Stepwise changes to an antibody against the BAZ1A bromodomain

The target was the bromodomain of human BAZ1A: GGVHELSAFEQLVVELVRHDDSWPFLKLVSKIQVPDYYDIIKKPIALNIIREKVNKCEYKLASEFIDDIELMFSNCFEYNPRNTSEAKAGTRLQAFFHIQAQKL

The starting antibody Fv, numbered sequentially along each chain, was: VH: QVQLVESGGGVVQPGRSLRLSCAASGFTFSSYAMHWVRQAPGKGLEWVAVISYEGSDKYSVDSVKGRFTISRDNSKNTLFLQMNSLRAEDTAVYYCARIPYYSRGTYFDPWGQGTTVTVSS VL: QSVLTQPPSVSAAPGQKVTISCSGSSSNIGNEWVSWYQQLPGTAPKLLIYENNKRPSGIPDRFSGSKSGTSTTLGITGLQTGDEADYYCATWDDSLSGYVFGGGTKLTVL

Here is the predicted structure of the unmutated complex.
């Protein structure tokens, strides 16, 4: 916890947003674009929401922050078949996240 | 193999109703969101409505909202468009179309052959 | 007025190359995948290009797609008389919360 840890969370979120494979995760999936998404995904989350939570100091533990990021990837793999561009992007961004998260 | 066939078009007077049907074959119909897209004579394509896999979520463009209702019967592999309070500007060829299974799918494949609705006095 | 802007017509001789432009905005082409459709006279539209530049099975490689910024382009080389059709770009528009099509481009093969 604390201000230094929250600054590290912000830096990591910025790195994720800047990654080429962030496009499926930048904001919540549109219900009109993907009508069944919220019937399947019950805990939706996206990078803009996570970034807002960091800015509002809503993460009390680093594990809570990491859990939201991992939930974001888990949702992607639950909804999207493995051969889709979305799932492939998720795989690559998650690998990047795991490398960056070692620095926490 | 994958096929969509529309029916139910016709010539009607303004204010009347029509119900369009789209029979699907060659794929697992209940696994896909389905759409209606229309094309007025000599004009371009206009997206009209979408319905979710199980039929619980429905959305339509503002110009038809409250008048058109999209629905489906997965046991019969059939998509419907109930069109009430028809207006002259609803005159078009109506196509049913599928968007393949993806969270960000933005393309229609396949399309049906279309059924023509003409609204005139 | 179409949200996506296409030239109303283009023409070229058999064997030639044409490009068909499609201009949008950051709420659509800029952040969403583009698809292209061919509509032969009297027929339903057919998917030609998806995910900006991918071809479905059965579409020859003389059809190509590209995207730069908020614009996309369909390229057709080795023109054939059977390519005479209307061509539409399409994408999702986040601000309108709906699918949008270009106004269509009529290709004439002279």
């Amino acid at each position: 916890g604390g201000v230094h840890e929250l600054s590290a969370f912000e830096q990591l979120v910025v790195e994720l947003v800047r990654h080429d494979d962030s496009w499926p995760f930048l904001k919540l999936v549109s219900k009109i674009q993907v009508p069944d998404y919220y019937d399947i995904i019950k805990k939706p989350i996206a990078l803009n929401i996570i970034r807002e939570k960091v800015n509002k100091c809503e993460y009390k533990l680093a594990s809570e922050f990491i859990d939201d990021i991992e939930l974001m990837f888990s949702n992607c793999f639950e909804y999207n078949p493995r051969n889709t561009s979305e799932a492939k992007a998720g795989t690559r961004l998650q690998a990047f996240f795991h490398i960056q998260a070692q620095k926490l | 193999q994958v096929q969509l066939v529309e029916s139910g078009g016709g010539v009607v007077q303004p204010g009347r109703s029509l119900r369009l049907s789209c029979a699907a074959s060659g794929f697992t119909f209940s696994s896909y969101a389905m759409h209606w897209v229309r094309q007025a004579p000599g004009k371009g394509l206009e997206w009209v409505a979408v319905i979710s896999y199980e039929g619980s979520d429905k959305y339509s463009v503002d110009s038809v909202k409250g008048r058109f209702t999209i629905s489906r019967d997965n046991s019969k592999n059939t998509l419907f468009l109930q069109m009430n309070s028809l207006r002259a500007e609803d005159t078009a060829v109506y196509y049913c179309a599928r968007i393949p299974y993806y969270s960000r799918g933005t393309y229609f494949d396949p399309w049906g052959q279309g059924t023509t609705v003409t609204v005139s006095s | 007025q179409s949200v996506l802007t296409q030239p109303p017509s283009v023409s070229a001789a058999p064997g030639q190359k044409v490009t068909i432009s499609c201009s949008g905005s950051s709420s659509n082409i800029g952040n969403e995948w583009v698809s292209w459709y061919q509509q032969l006279p009297g027929t339903a539209p057919k998917l030609l290009i998806y995910e900006n530049n991918k071809r479905p099975s059965g579409i020859p490689d003389r059809f190509s797609g590209s995207k730069s910024g908020t614009s996309t382009t369909l390229g057709i080389t080795g023109l054939q008389t059977g390519d005479e059709a209307d061509y539409y770009c399409a994408t999702w528009d986040d601000s309108l919360s709906g699918y949008v099509f270009g106004g269509g481009t009529k290709l004439t093969v002279l």

All structures and binding outcomes here were predicted, not measured.

The first variant combined heavy I99Q with light W33Y. The isoleucine had no stable target contact, while the tryptophan rested against target W23, S85 and E86. Predicted affinity was far lower, so the start remained the working design. No reliable pose emerged to explain the drop or apportion blame.

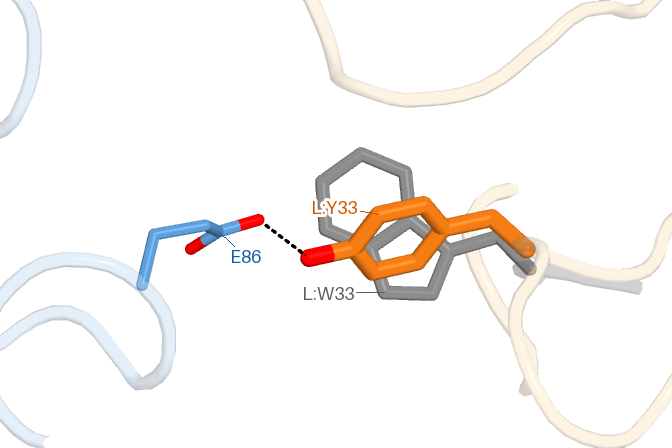
Light W33Y near target E86, with the old binder overlaid on the new pose, the old side chain gray, the new orange and the target residue blue. Each close-up shows one of several predicted models, with close polar atoms joined by dashes; a bond that most other predictions lack is treated as absent in the text.

The second variant paired light W33Y with heavy S56K, at a serine without lasting contact. The score was essentially unchanged. The lysine formed a salt bridge with target D39, but the tyrosine reached only target W23, and heavy R104 lost target P24. Gains and losses may have canceled.

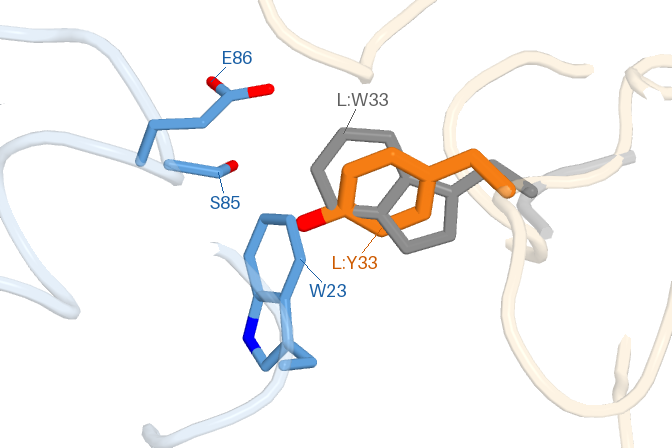
Light W33Y beside target W23, S85 and E86.

Next, light W33Y came with light N31Y, whose asparagine had no steady partner. The pair was computed to be unfavorable and was dropped. Light Y31 met target L26 and light W92 gained target S30, while light Y33 kept only target W23 and heavy R104 again lost target P24. The added packing apparently failed to compensate.

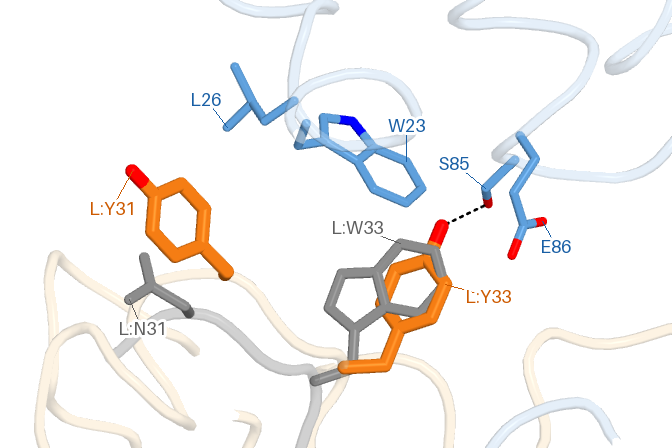
Light W33Y and N31Y with target W23, L26, S85 and E86.

Heavy V50I, at a valine lying against target P35, then accompanied light W33Y. Predicted affinity held level, and the working design stayed. The isoleucine preserved that contact, as suits a similar hydrophobic side chain. The tyrosine touched only target W23, and light E32 lost its hydrogen bond to target Q33.

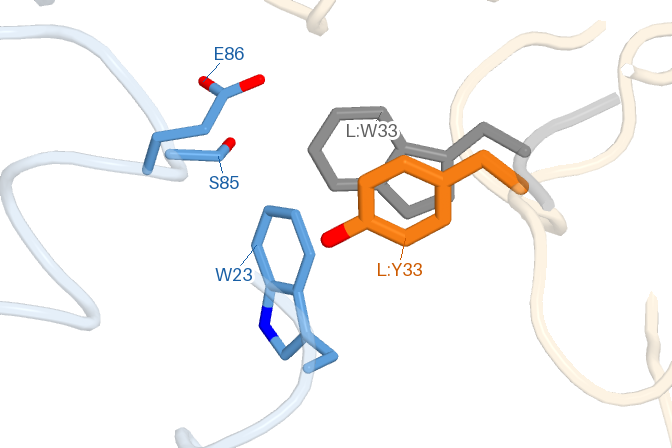
Light W33Y and target W23, S85 and E86.

Light W33Y was also combined with heavy E54R, at a glutamate with no settled contact. This variant was comparable by the score and was not kept. The arginine only grazed target D39, while the tyrosine retained target W23, suggesting that a single ring could provide the important packing there.

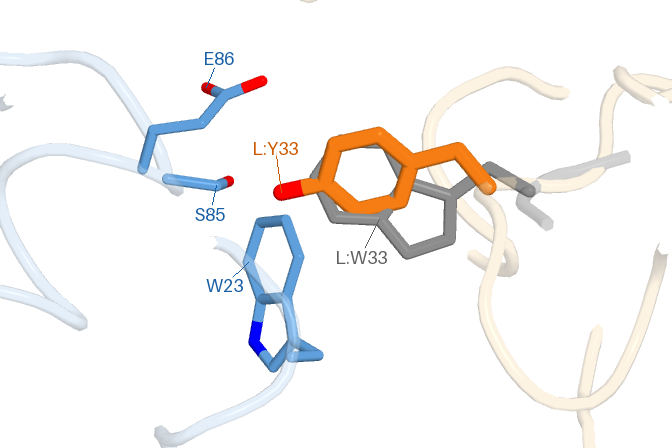
Target W23, S85 and E86 around light W33Y.

A broader variant carried heavy I99K and P110Y with light W33F, S97D and G98A. Apart from the tryptophan, only light S97 had reached the target, brushing its I32. Predicted affinity was higher, and this became the working design. Light D97 hydrogen-bonded to target S30 and lay against target I32, light F33 retained target W23 and S85, and heavy K99 grazed target Q33. The other two replacements made no steady contact, while heavy A33 and D57 lost packing with target P35 and K31, respectively. The aspartate, a good hydrogen-bond acceptor, plausibly helped, but its effect was not isolated.

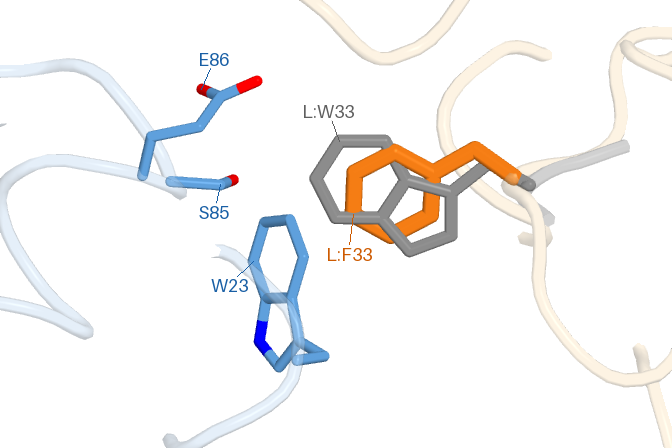
Light W33F beside target W23, S85 and E86.

Heavy S103N and R104V followed, with light E32S. Heavy S103 had skimmed target E86, and light E32 had hydrogen-bonded to target Q33. The arginine had touched target V29, V34 and E86, with backbone hydrogen bonds to target Q33 and E86. The set was computed to be neutral and was left behind. The asparagine still skimmed target E86 and light S32 lost contact, while heavy Y101 gained a backbone bond to target Y79. The valine kept both backbone bonds, which may explain why the arginine was dispensable.

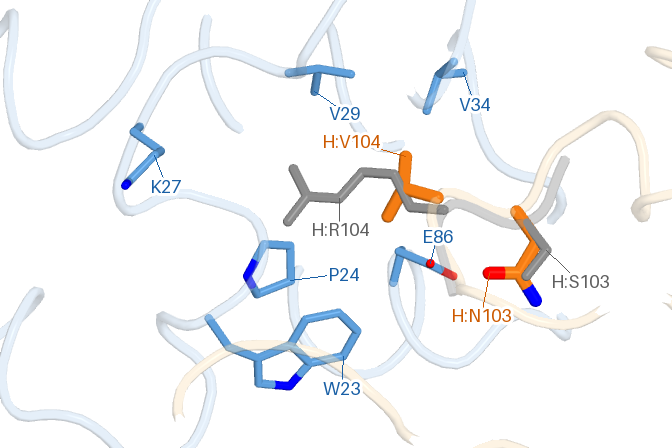
Heavy R104V and S103N among target residues including V29, V34 and E86.

The next variant introduced heavy S31R and S56K and restored a proline through heavy Y110P. Of the old residues, only heavy S56 had approached the target, at its D39. The result was superior by the score and became the working design. None of the new residues made steady contact, so the cause was unclear. Elsewhere, heavy V50 gained target P35, heavy Y102 gained target T84, and the heavy Y101 backbone bonded to target Y79, suggesting an indirect effect on loop placement.

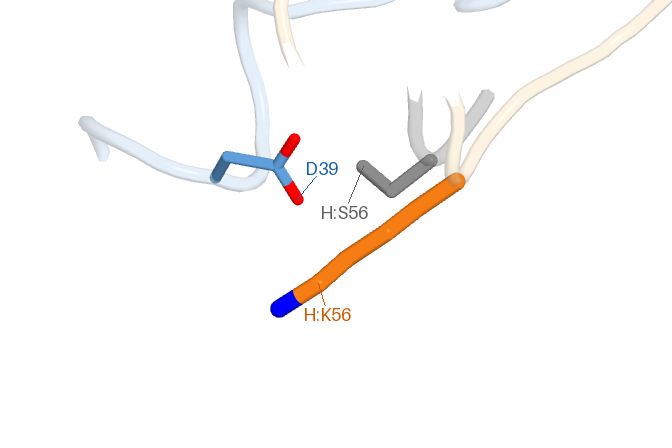
Heavy S56K shown with target D39.

Heavy Y53K and S103N replaced a tyrosine resting on target D36 and the serine brushing target E86. Predicted affinity scarcely moved, and neither was retained. The lysine lay against target D36 and added a backbone bond to it, while the asparagine remained marginal. Heavy S52 also bonded to target D36, but heavy D57 drew near that same acid, so repulsion may have offset the gains.

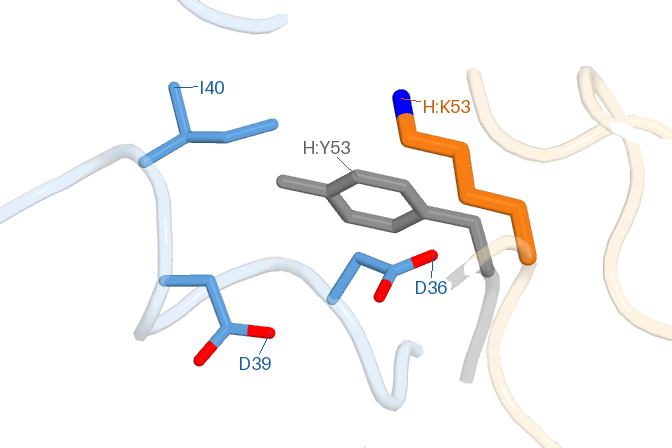
Heavy Y53K near target D36, D39 and I40.

Another variant combined heavy R31S, Y101S and G105A with light E32H. The arginine had no stable partner, the tyrosine touched target I40 and bonded through its backbone to target Y79, the glycine grazed target E86, and the glutamate bonded to target Q33. The score was about equal, leaving the working design in place. Heavy S101 preserved the backbone bond, so the ring seemed unnecessary. The alanine and histidine made only glancing contacts, and a new bond from heavy Y53 to target Y79 may have covered the losses.

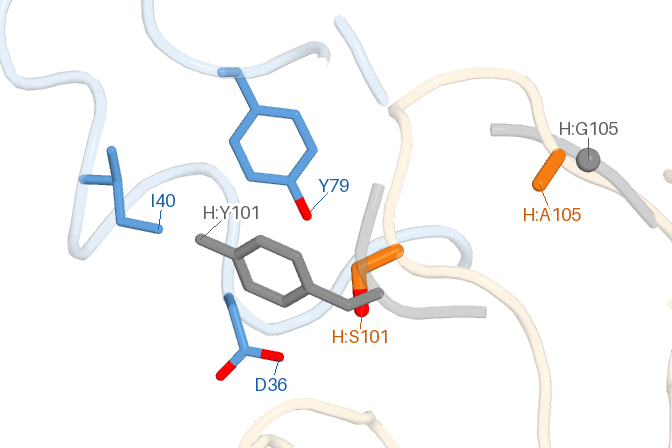
Heavy Y101S and G105A with target D36, I40 and Y79.

Heavy R31S was then paired with heavy D57E, whose aspartate sat near the likewise negative target D39. These replacements were computed to make little difference and were not adopted. The glutamate reached target P35 but remained near target D39, presumably leaving the repulsion unresolved.

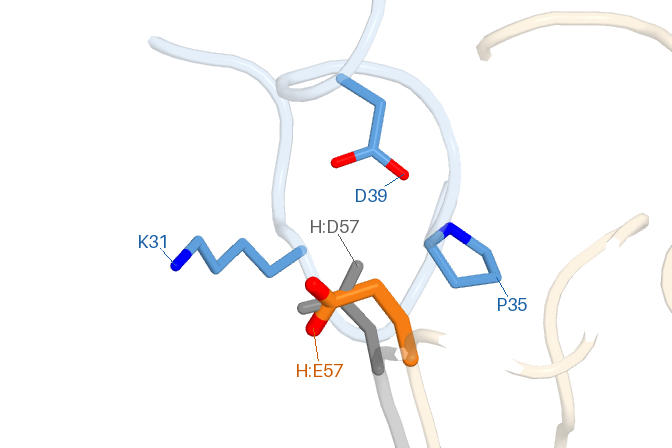
Heavy D57E beside target K31, P35 and D39.

Heavy R31S and K56S, both at residues without steady contacts, came next with light E51Y, whose glutamate hydrogen-bonded to target S85. This variant was far inferior by the score and was discarded. The tyrosine met target W23 and bonded to target E86, but neither it nor light F33 held target S85. A bulky ring may have disturbed that polar contact, although removing two positive heavy-chain charges could also have contributed.

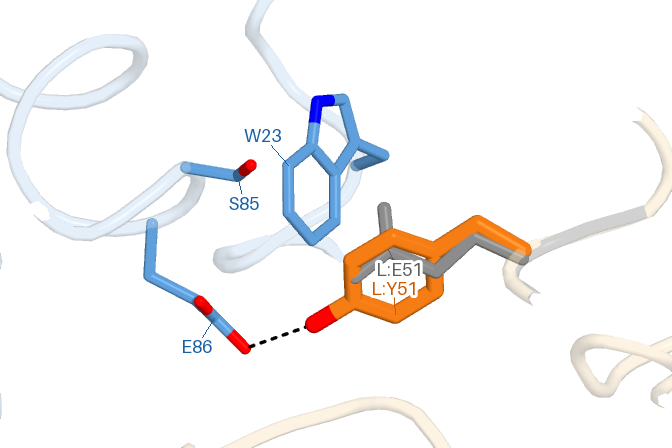
Light E51Y near target W23, S85 and E86, with the old binder overlaid on the new pose.

Heavy Y101S, S103R and G105A changed the tyrosine beside target I40 and Y79 and two small residues skimming target E86. Predicted affinity was similar, so the working design stood. Heavy R103 formed a salt bridge with target E86, bonded to the backbone of target P24 and K27, and contacted target V29, Y79 and N80. Heavy S101 kept its backbone bond, the alanine had no lasting contact, and light F33 lost target S85. The contacts did not explain why such extensive engagement brought no gain.

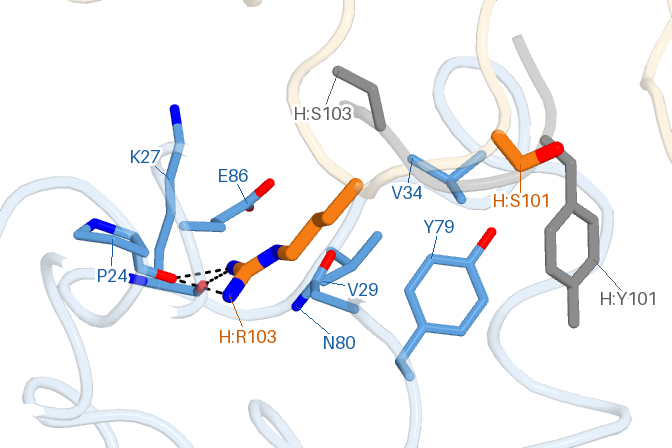
Heavy S103R and Y101S among target residues including P24, K27, Y79 and E86.

Heavy Y101S and S103R were also tried with heavy R104S. The outgoing arginine had bonded to the backbone of target P24 and held target E86 through packing and its own backbone. The combination was computed to be favorable and became the working design. Heavy S104 kept that backbone bond to target E86 and added one from its hydroxyl. Heavy R103 now lay against target W23 and Q33, bonding to the former's backbone, while heavy S101 hydrogen-bonded to target D36 and Y79. A smaller neighbor may have let the new arginine settle differently, though this variant also differed from the preceding one in retaining heavy G105.

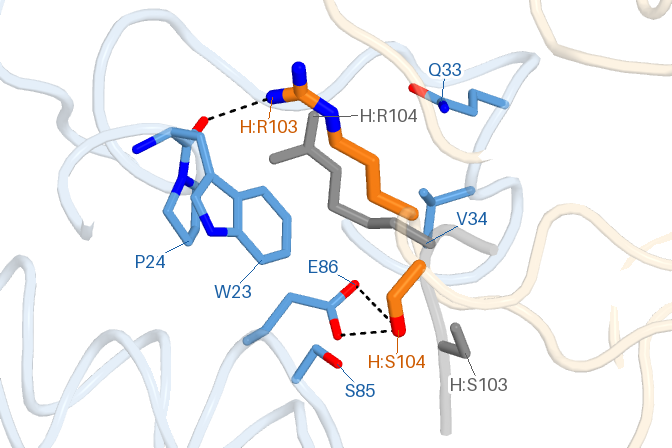
Heavy S103R and R104S near target W23, P24, Q33 and E86, with the old binder overlaid on the new pose.

That variant was the best overall, with far higher predicted affinity than the start and a confidently modeled interface. It carried heavy S31R, S56K, I99K, Y101S, S103R and R104S, plus light W33F, S97D and G98A: VH: QVQLVESGGGVVQPGRSLRLSCAASGFTFSRYAMHWVRQAPGKGLEWVAVISYEGKDKYSVDSVKGRFTISRDNSKNTLFLQMNSLRAEDTAVYYCARKPSYRSGTYFDPWGQGTTVTVSS VL: QSVLTQPPSVSAAPGQKVTISCSGSSSNIGNEFVSWYQQLPGTAPKLLIYENNKRPSGIPDRFSGSKSGTSTTLGITGLQTGDEADYYCATWDDSLDAYVFGGGTKLTVL

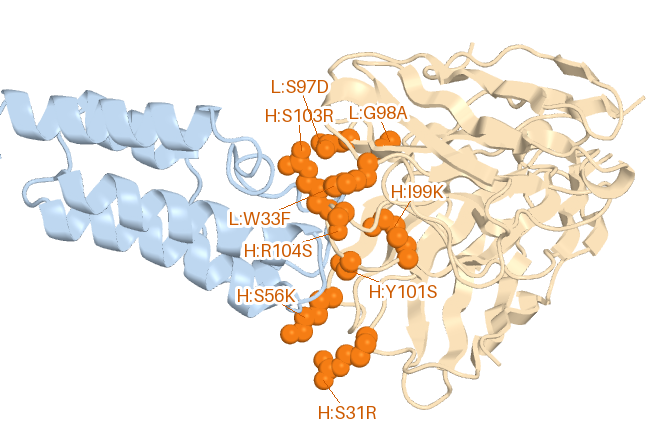
The whole final complex, with the target pale blue, the binder pale orange and side chains that differ from the start as orange spheres.

Overall, the predictions favored aromatic packing supported by polar contacts. Light F33 covered target W23, while heavy W47 and Y59 and light W92 and Y99 met the target stretch from K31 to P35. Heavy Y53 held target D36, and heavy Y102 lay against target Y79, P81 and T84. Acidic light E32, E51, D94 and D97 paired with target Q33, S85, K27 and S30, respectively. At heavy 101 and 104, the favored combination placed small hydrogen-bond donors toward target D36 and E86, with arginine at heavy 103. The predictions argued for caution with tyrosine at light 31 or 51 and glutamine at heavy 99, although each was tested only alongside other replacements.